Scientist: The target is UPF0102 protein DIT45_03595 from Candidatus Acetothermia bacterium: MNKGHRAGQWGEEIACEYLRNQGYEIVERNWHSRFGEVDIIAREGDTLVFVEVKVRTGSGFGGPEAALTARKRARITATARAYLSRVDADLPVRFDFVALIGEKVKLYRDAFQVEEPCSRGC

The starting nanobody, numbered sequentially, is: EVQLVESGGGLVQPGGSLRLSCAASGGTSNYWRSGWFRQAPGKEREFVAAILVAIGLTAYADSVKGRFTISADNSKNTAYLQMNSLKPEDTAVYYCAKMDLSLNDDWGQGTLVTVSS

Colleague: All structures and binding effects here are predicted from modelled interfaces, not measured.

Scientist: Is binding lower or higher after the binder substitution Ala59His?

Colleague: Lower, in the prediction. Ala59 in CDR2 rests against the target's Glu13, and with histidine no reliable binding arrangement emerges. The ring may be too bulky there.

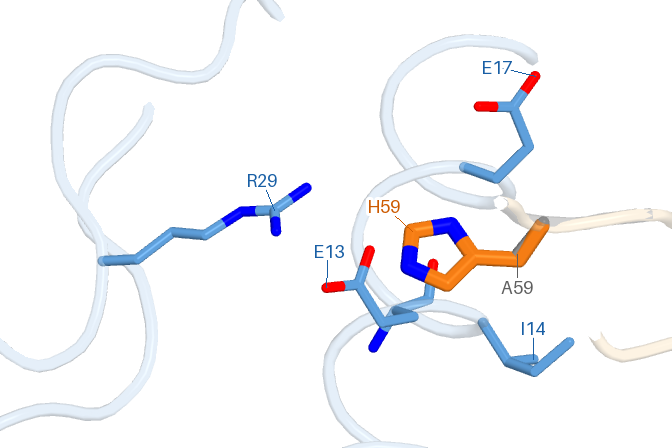
Ala59His is overlaid on the parent's pose, with the old side chain gray, the new one orange and target residues Glu13, Ile14, Glu17 and Arg29 blue. Only one of the repeated predictions is pictured each time, with dashes for its possible hydrogen bonds; only those that persist from model to model count as bonds in the text.

Scientist: How does Arg33Met stack up against the parent?

Colleague: Ahead on predicted binding, so it becomes the parent. This CDR1 position trades a hydrogen bond to the target's Gly102 backbone for contact with target Trp10, whose ring plausibly suits methionine's flexible, nonpolar chain. Binder Trp32 also gains contacts with target Val55, Leu100 and Gly102, though some CDR2 packing is lost.

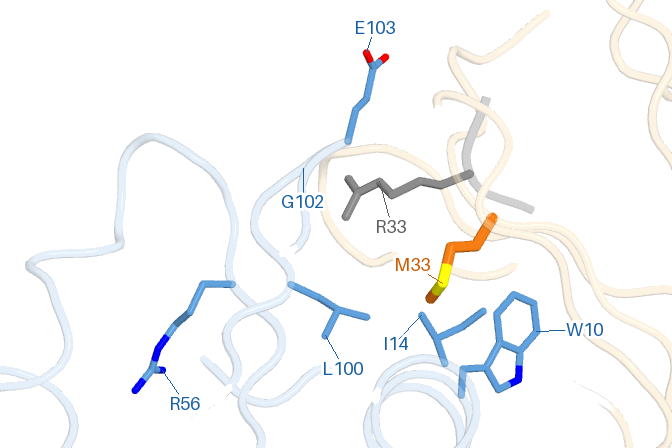
Arg33Met is shown with target Trp10, Ile14 and Gly102.

Scientist: Say what Gly35Thr does to the interaction.

Colleague: It loosens the modelled interaction greatly. Gly35 in CDR1 only grazes target Trp10, and the threonine design has no convincing pose. Perhaps a branched side chain takes space that the ring needs.

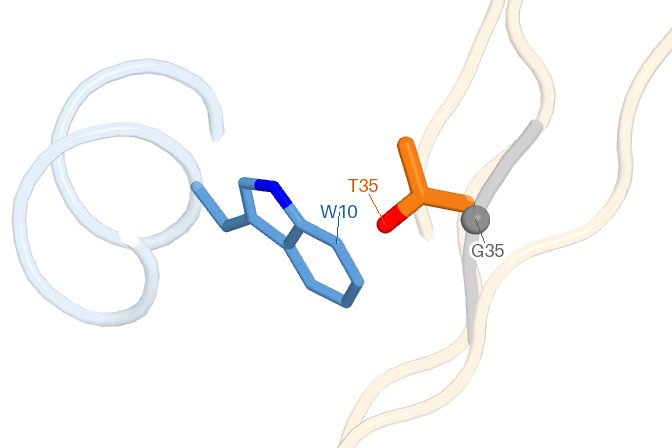
Gly35Thr is shown with target Trp10.

Scientist: Tell me whether Leu57Glu/Met99Glu affects binding.

Colleague: It seems to: predicted binding weakens sharply. In the parent, Leu57 in CDR2 meets target Tyr18, and Met99 in CDR3 lies against target Ala7 and Trp10. The new design cannot be placed confidently. Burying carboxylates on these largely nonpolar surfaces is probably costly, but either substitution could be responsible.

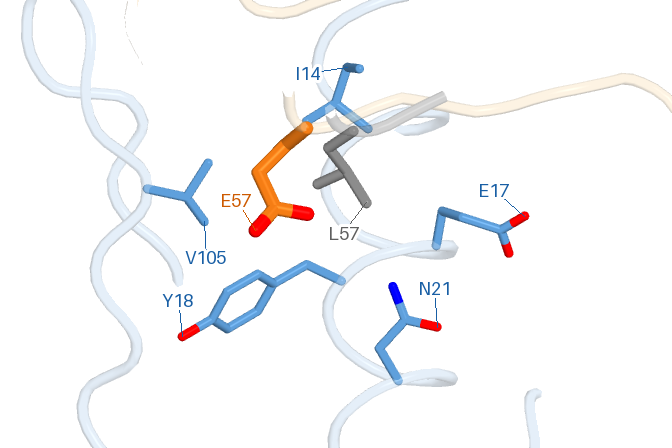
Leu57Glu is shown with target Ile14, Glu17 and Tyr18.

Scientist: Before I put Ser102Gly on the order sheet, does it hurt binding?

Colleague: No, it's predicted to be essentially neutral. Ser102 in CDR3 skims target Lys3 and Thr57. Glycine makes a backbone hydrogen bond to that lysine without evident benefit, so the parent stays.

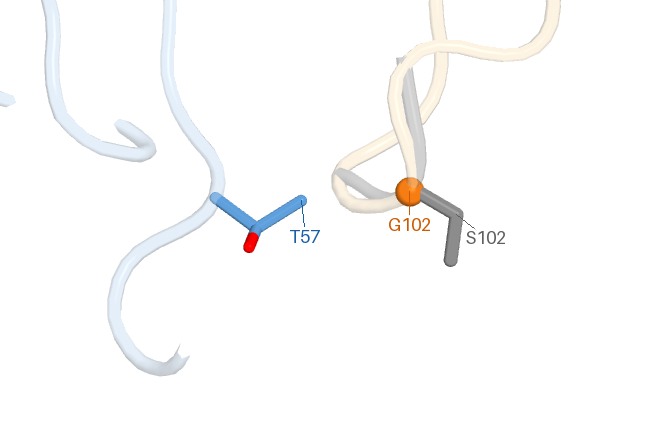
Ser102Gly is shown with target Thr57.

Scientist: Is binding lower or higher after Leu52Asp/Leu57Trp?

Colleague: Much lower, as modelled. These CDR2 leucines cover target Ile14 and Tyr18, respectively, and their replacement leaves no trustworthy pose. Aspartate may put charge against a hydrophobic patch, or tryptophan may crowd the helix; the effects aren't separated.

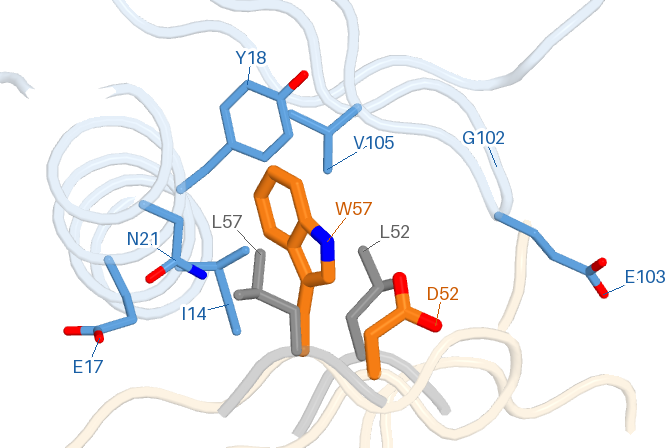
Leu52Asp/Leu57Trp is overlaid on the parent's pose, with target Ile14, Glu17 and Tyr18.

Scientist: How does Ser102Arg/Asn104Val compare with the parent?

Colleague: Behind it on predicted binding. Both CDR3 residues start at the fringe, near target Lys3. Arginine now reaches target Val55 and valine meets target Trp10, but binder Leu103 comes off target Thr57. Rearranging the loop may cost more than the new contacts return.

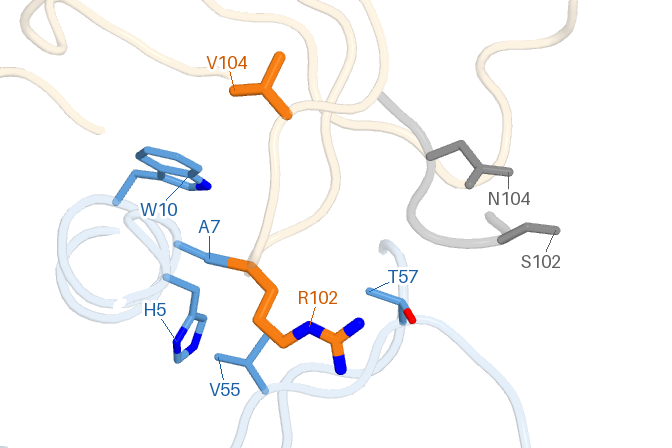
Ser102Arg/Asn104Val is shown with the parent laid onto the new pose, beside target Trp10, Val55 and Thr57.

Scientist: What does Leu52Tyr/Ala59Thr do to the interaction?

Colleague: It is predicted to loosen it. Tyrosine keeps leucine's contact with target Ile14, adds target Glu103, Lys104 and Val105, and hydrogen-bonds to the target backbone at Gly102 and Lys104. Threonine adds target Glu17, while binder Trp32 loses target Glu103. With mostly gains, the contacts don't explain the decline.

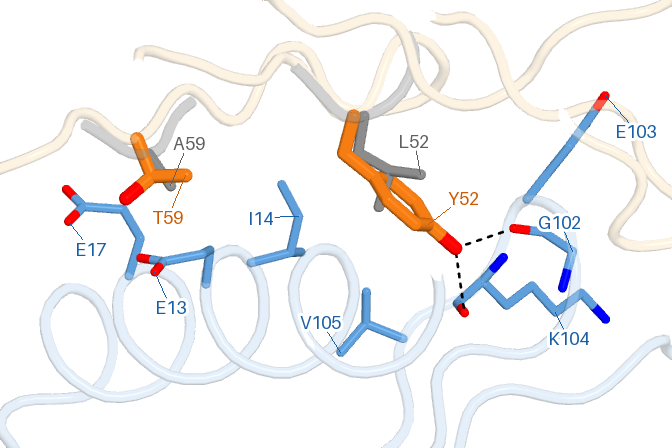
Leu52Tyr/Ala59Thr is shown with target Glu13, Ile14, Glu17 and Gly102 through Val105.

Scientist: Does Asp105Lys affect binding?

Colleague: It doesn't appear to in the prediction. Asp105 in CDR3 brushes target Arg6, whereas lysine leans on target Trp10. Charge here seems to matter little, and the parent keeps aspartate.

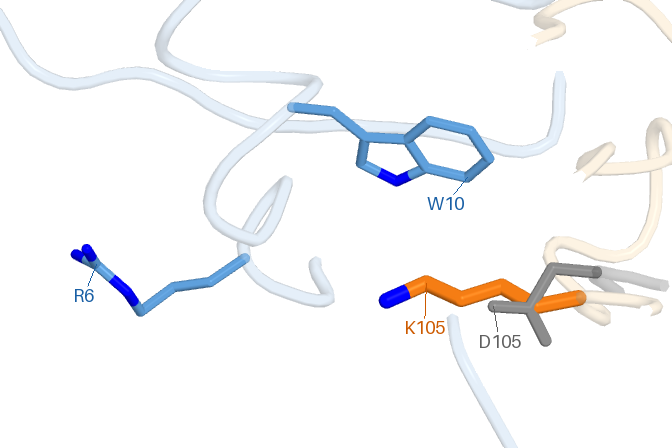
Asp105Lys is shown with target Arg6 and Trp10.

Scientist: Before I order Ile51Thr, does it hurt binding?

Colleague: No, expected binding is about the same. Either residue at this CDR2 position hardly reaches target Ile14. Binder Leu57 picks up contact with that isoleucine, but the parent is retained.

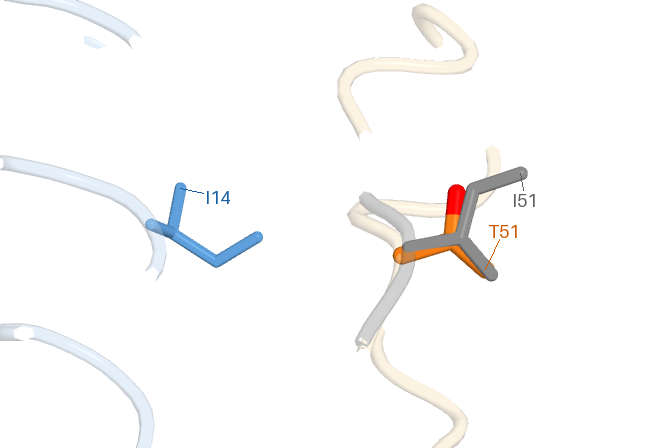
Ile51Thr is shown with target Ile14.

Scientist: Is binding lower or higher with Leu57Tyr/Ser102Thr?

Colleague: Lower, by prediction. Tyrosine keeps the contact with target Tyr18, extends to target Glu17 and hydrogen-bonds to target Asn21. Threonine stays peripheral, and binder Asn104 gains a hydrogen bond to target Lys3. These additions leave the loss unexplained.

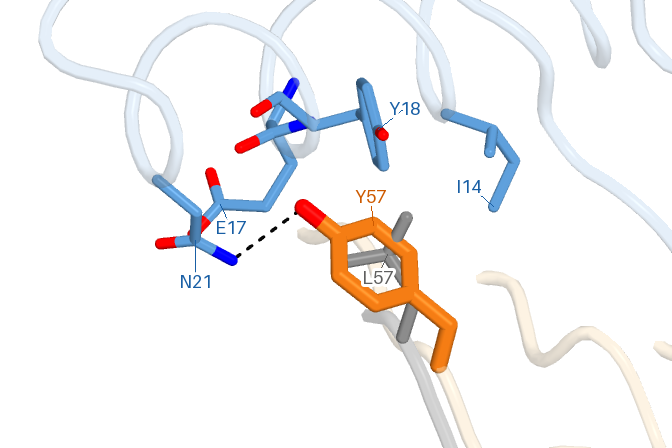
Leu57Tyr is shown with target Ile14, Glu17, Tyr18 and Asn21.

Scientist: How does Met99Arg stack up against the parent?

Colleague: Ahead on computed binding, and it is carried forward. Like methionine, arginine lies against target Trp10, but it hydrogen-bonds to the backbone of target Ala7, a residue methionine simply packs against. Binder Ala50 also regains contact with target Trp10. A long chain ending in a hydrogen-bond donor seems to suit this spot.

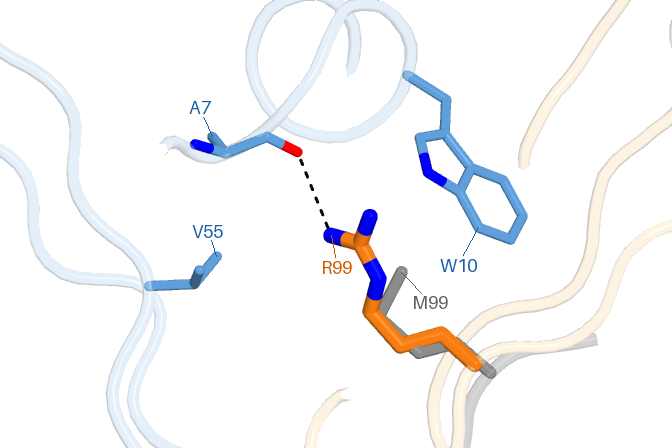
Met99Arg is shown with target Ala7, Trp10 and Val55.

Scientist: Say what Lys98Arg/Leu101Ser does to the interaction.

Colleague: It tightens the predicted interaction, and both CDR3 substitutions join the parent. Position 98 stays marginal to target Trp10, while position 101 gives up target Gly102 and just skirts target Thr57. Binder Trp32 gains target Thr57, and binder Met33 gains target Gly11. CDR1 may settle better, though neither substitution can be credited alone.

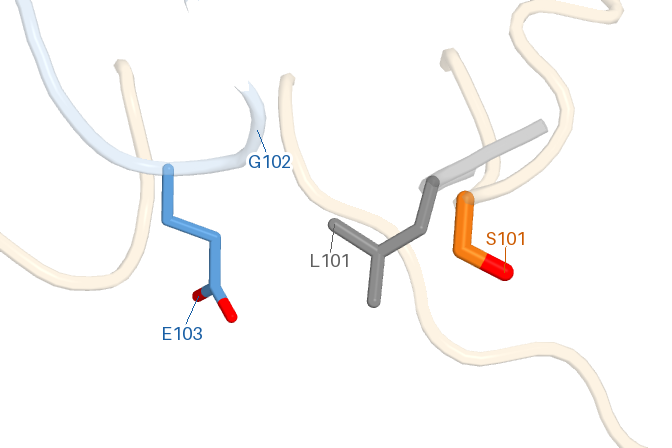
Leu101Ser is shown with target Gly102 and Glu103.

Scientist: Tell me whether Ser34Ile/Arg99Leu affects binding.

Colleague: It seems to: modelled binding weakens greatly. Position 34 in CDR1 scarcely meets target Trp10 either way. Leucine touches target Ala7 and Trp10 but cannot make arginine's hydrogen bond, and the contacts just gained by binder Trp32 and Met33 vanish, though Trp32 finds others. The missing bond plausibly contributes, but isoleucine may too.

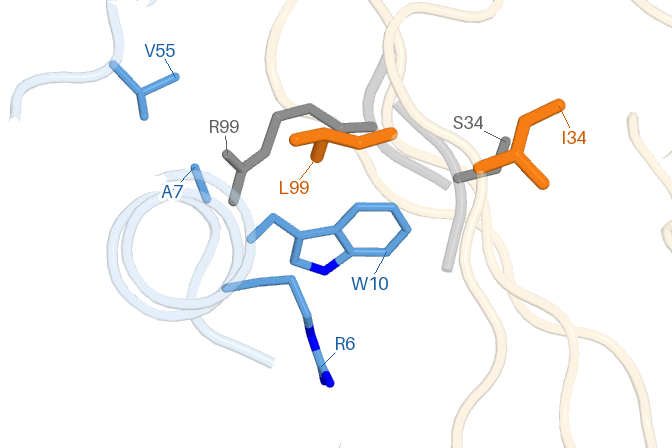
Ser34Ile/Arg99Leu is shown with target Arg6, Ala7, Trp10 and Val55.

Scientist: Before Ser34Asp goes on the order sheet, does it hurt?

Colleague: Yes, predicted binding suffers. Aspartate, like serine, has minimal contact with target Trp10, but neighbouring binder Met33 loses target Gly11. That also happens in the design containing Ile34, so serine may help position CDR1.

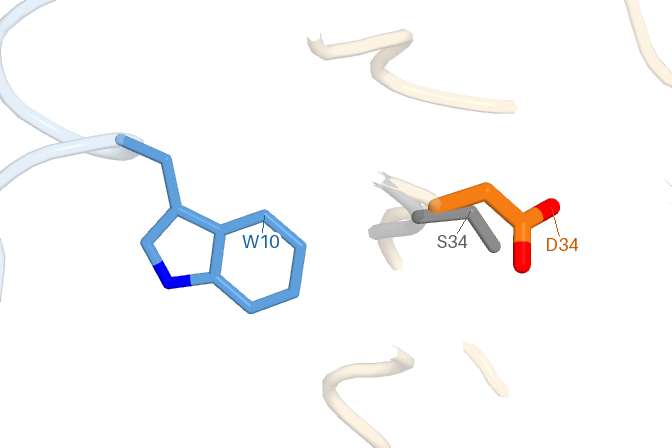
Ser34Asp is shown with target Trp10.

Scientist: Is binding lower or higher after Trp32Ser/Leu57Lys?

Colleague: Far lower in the prediction, with no dependable pose. In the parent, Trp32 spans target Thr57, Gly102 and Glu103, while Leu57 covers target Ile14, Glu17 and Tyr18. Serine removes a broad aromatic surface and lysine brings charge to a partly hydrophobic patch; either could matter.

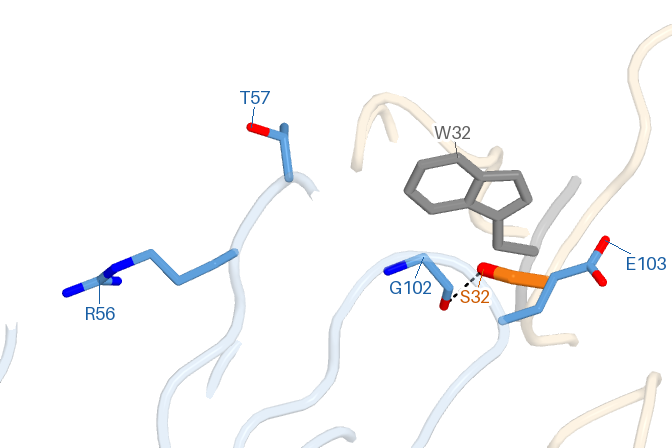
Trp32Ser is shown with target Arg56, Thr57, Gly102 and Glu103.

Scientist: How does Ile51Arg compare with the parent?

Colleague: Behind it on expected binding. Contact with target Ile14 stays faint, so the interface offers no explanation. Since threonine is tolerated in an earlier parent, arginine's length or charge may disturb CDR2 itself.

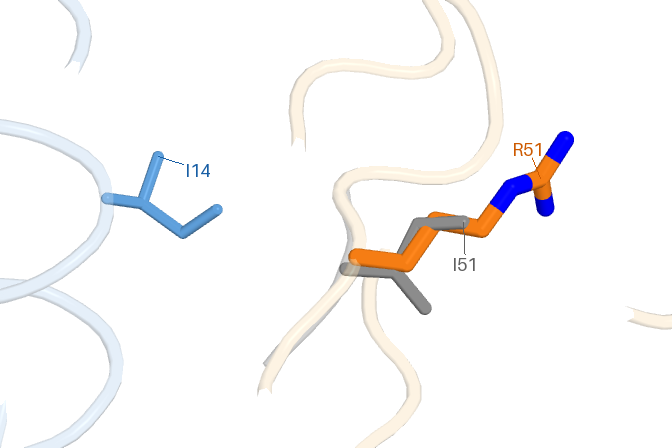
Ile51Arg is shown with target Ile14.

Scientist: Which design is best overall?

Colleague: The one carrying Arg33Met/Lys98Arg/Met99Arg/Leu101Ser. Its predicted binding is far better than the starting nanobody's, with moderate confidence in the interface. Its sequence is: EVQLVESGGGLVQPGGSLRLSCAASGGTSNYWMSGWFRQAPGKEREFVAAILVAIGLTAYADSVKGRFTISADNSKNTAYLQMNSLKPEDTAVYYCARRDSSLNDDWGQGTLVTVSS

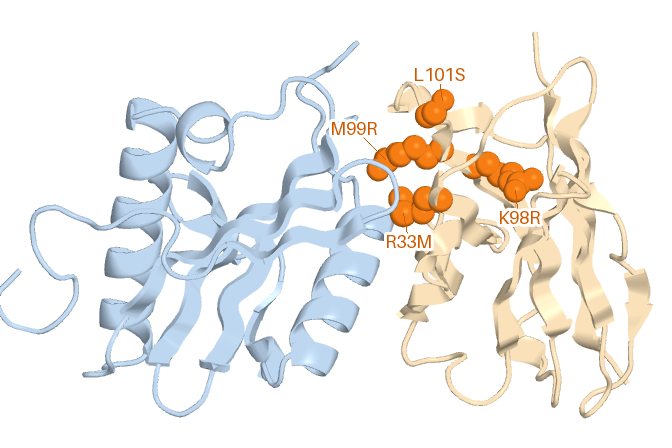
The final complex shows the target pale blue, the binder pale orange and the substituted side chains as orange spheres.

Scientist: What does this target want from a binder?

Colleague: The predictions favor surrounding target Trp10, using flexible, nonpolar methionine at binder position 33 and arginine at 99, which both packs and hydrogen-bonds. Binder Phe37, Phe47, Ala50 and Ala97 add to that enclosure. They also favor leucines at 52 and 57 along the target helix bearing Ile14 and Tyr18. Binder Trp32 and Leu103 provide bulky contacts around target Thr57, and binder Arg98 and Ser101 are favored as a pair.

On the binder, the predictions support keeping Gly35 and Ala59 small, retaining Ser34 and avoiding arginine at 51. Designs with charged or aromatic residues at 52 or 57 all fall behind, though each carries two substitutions. Extra contacts and hydrogen bonds alone are no assurance of better predicted binding.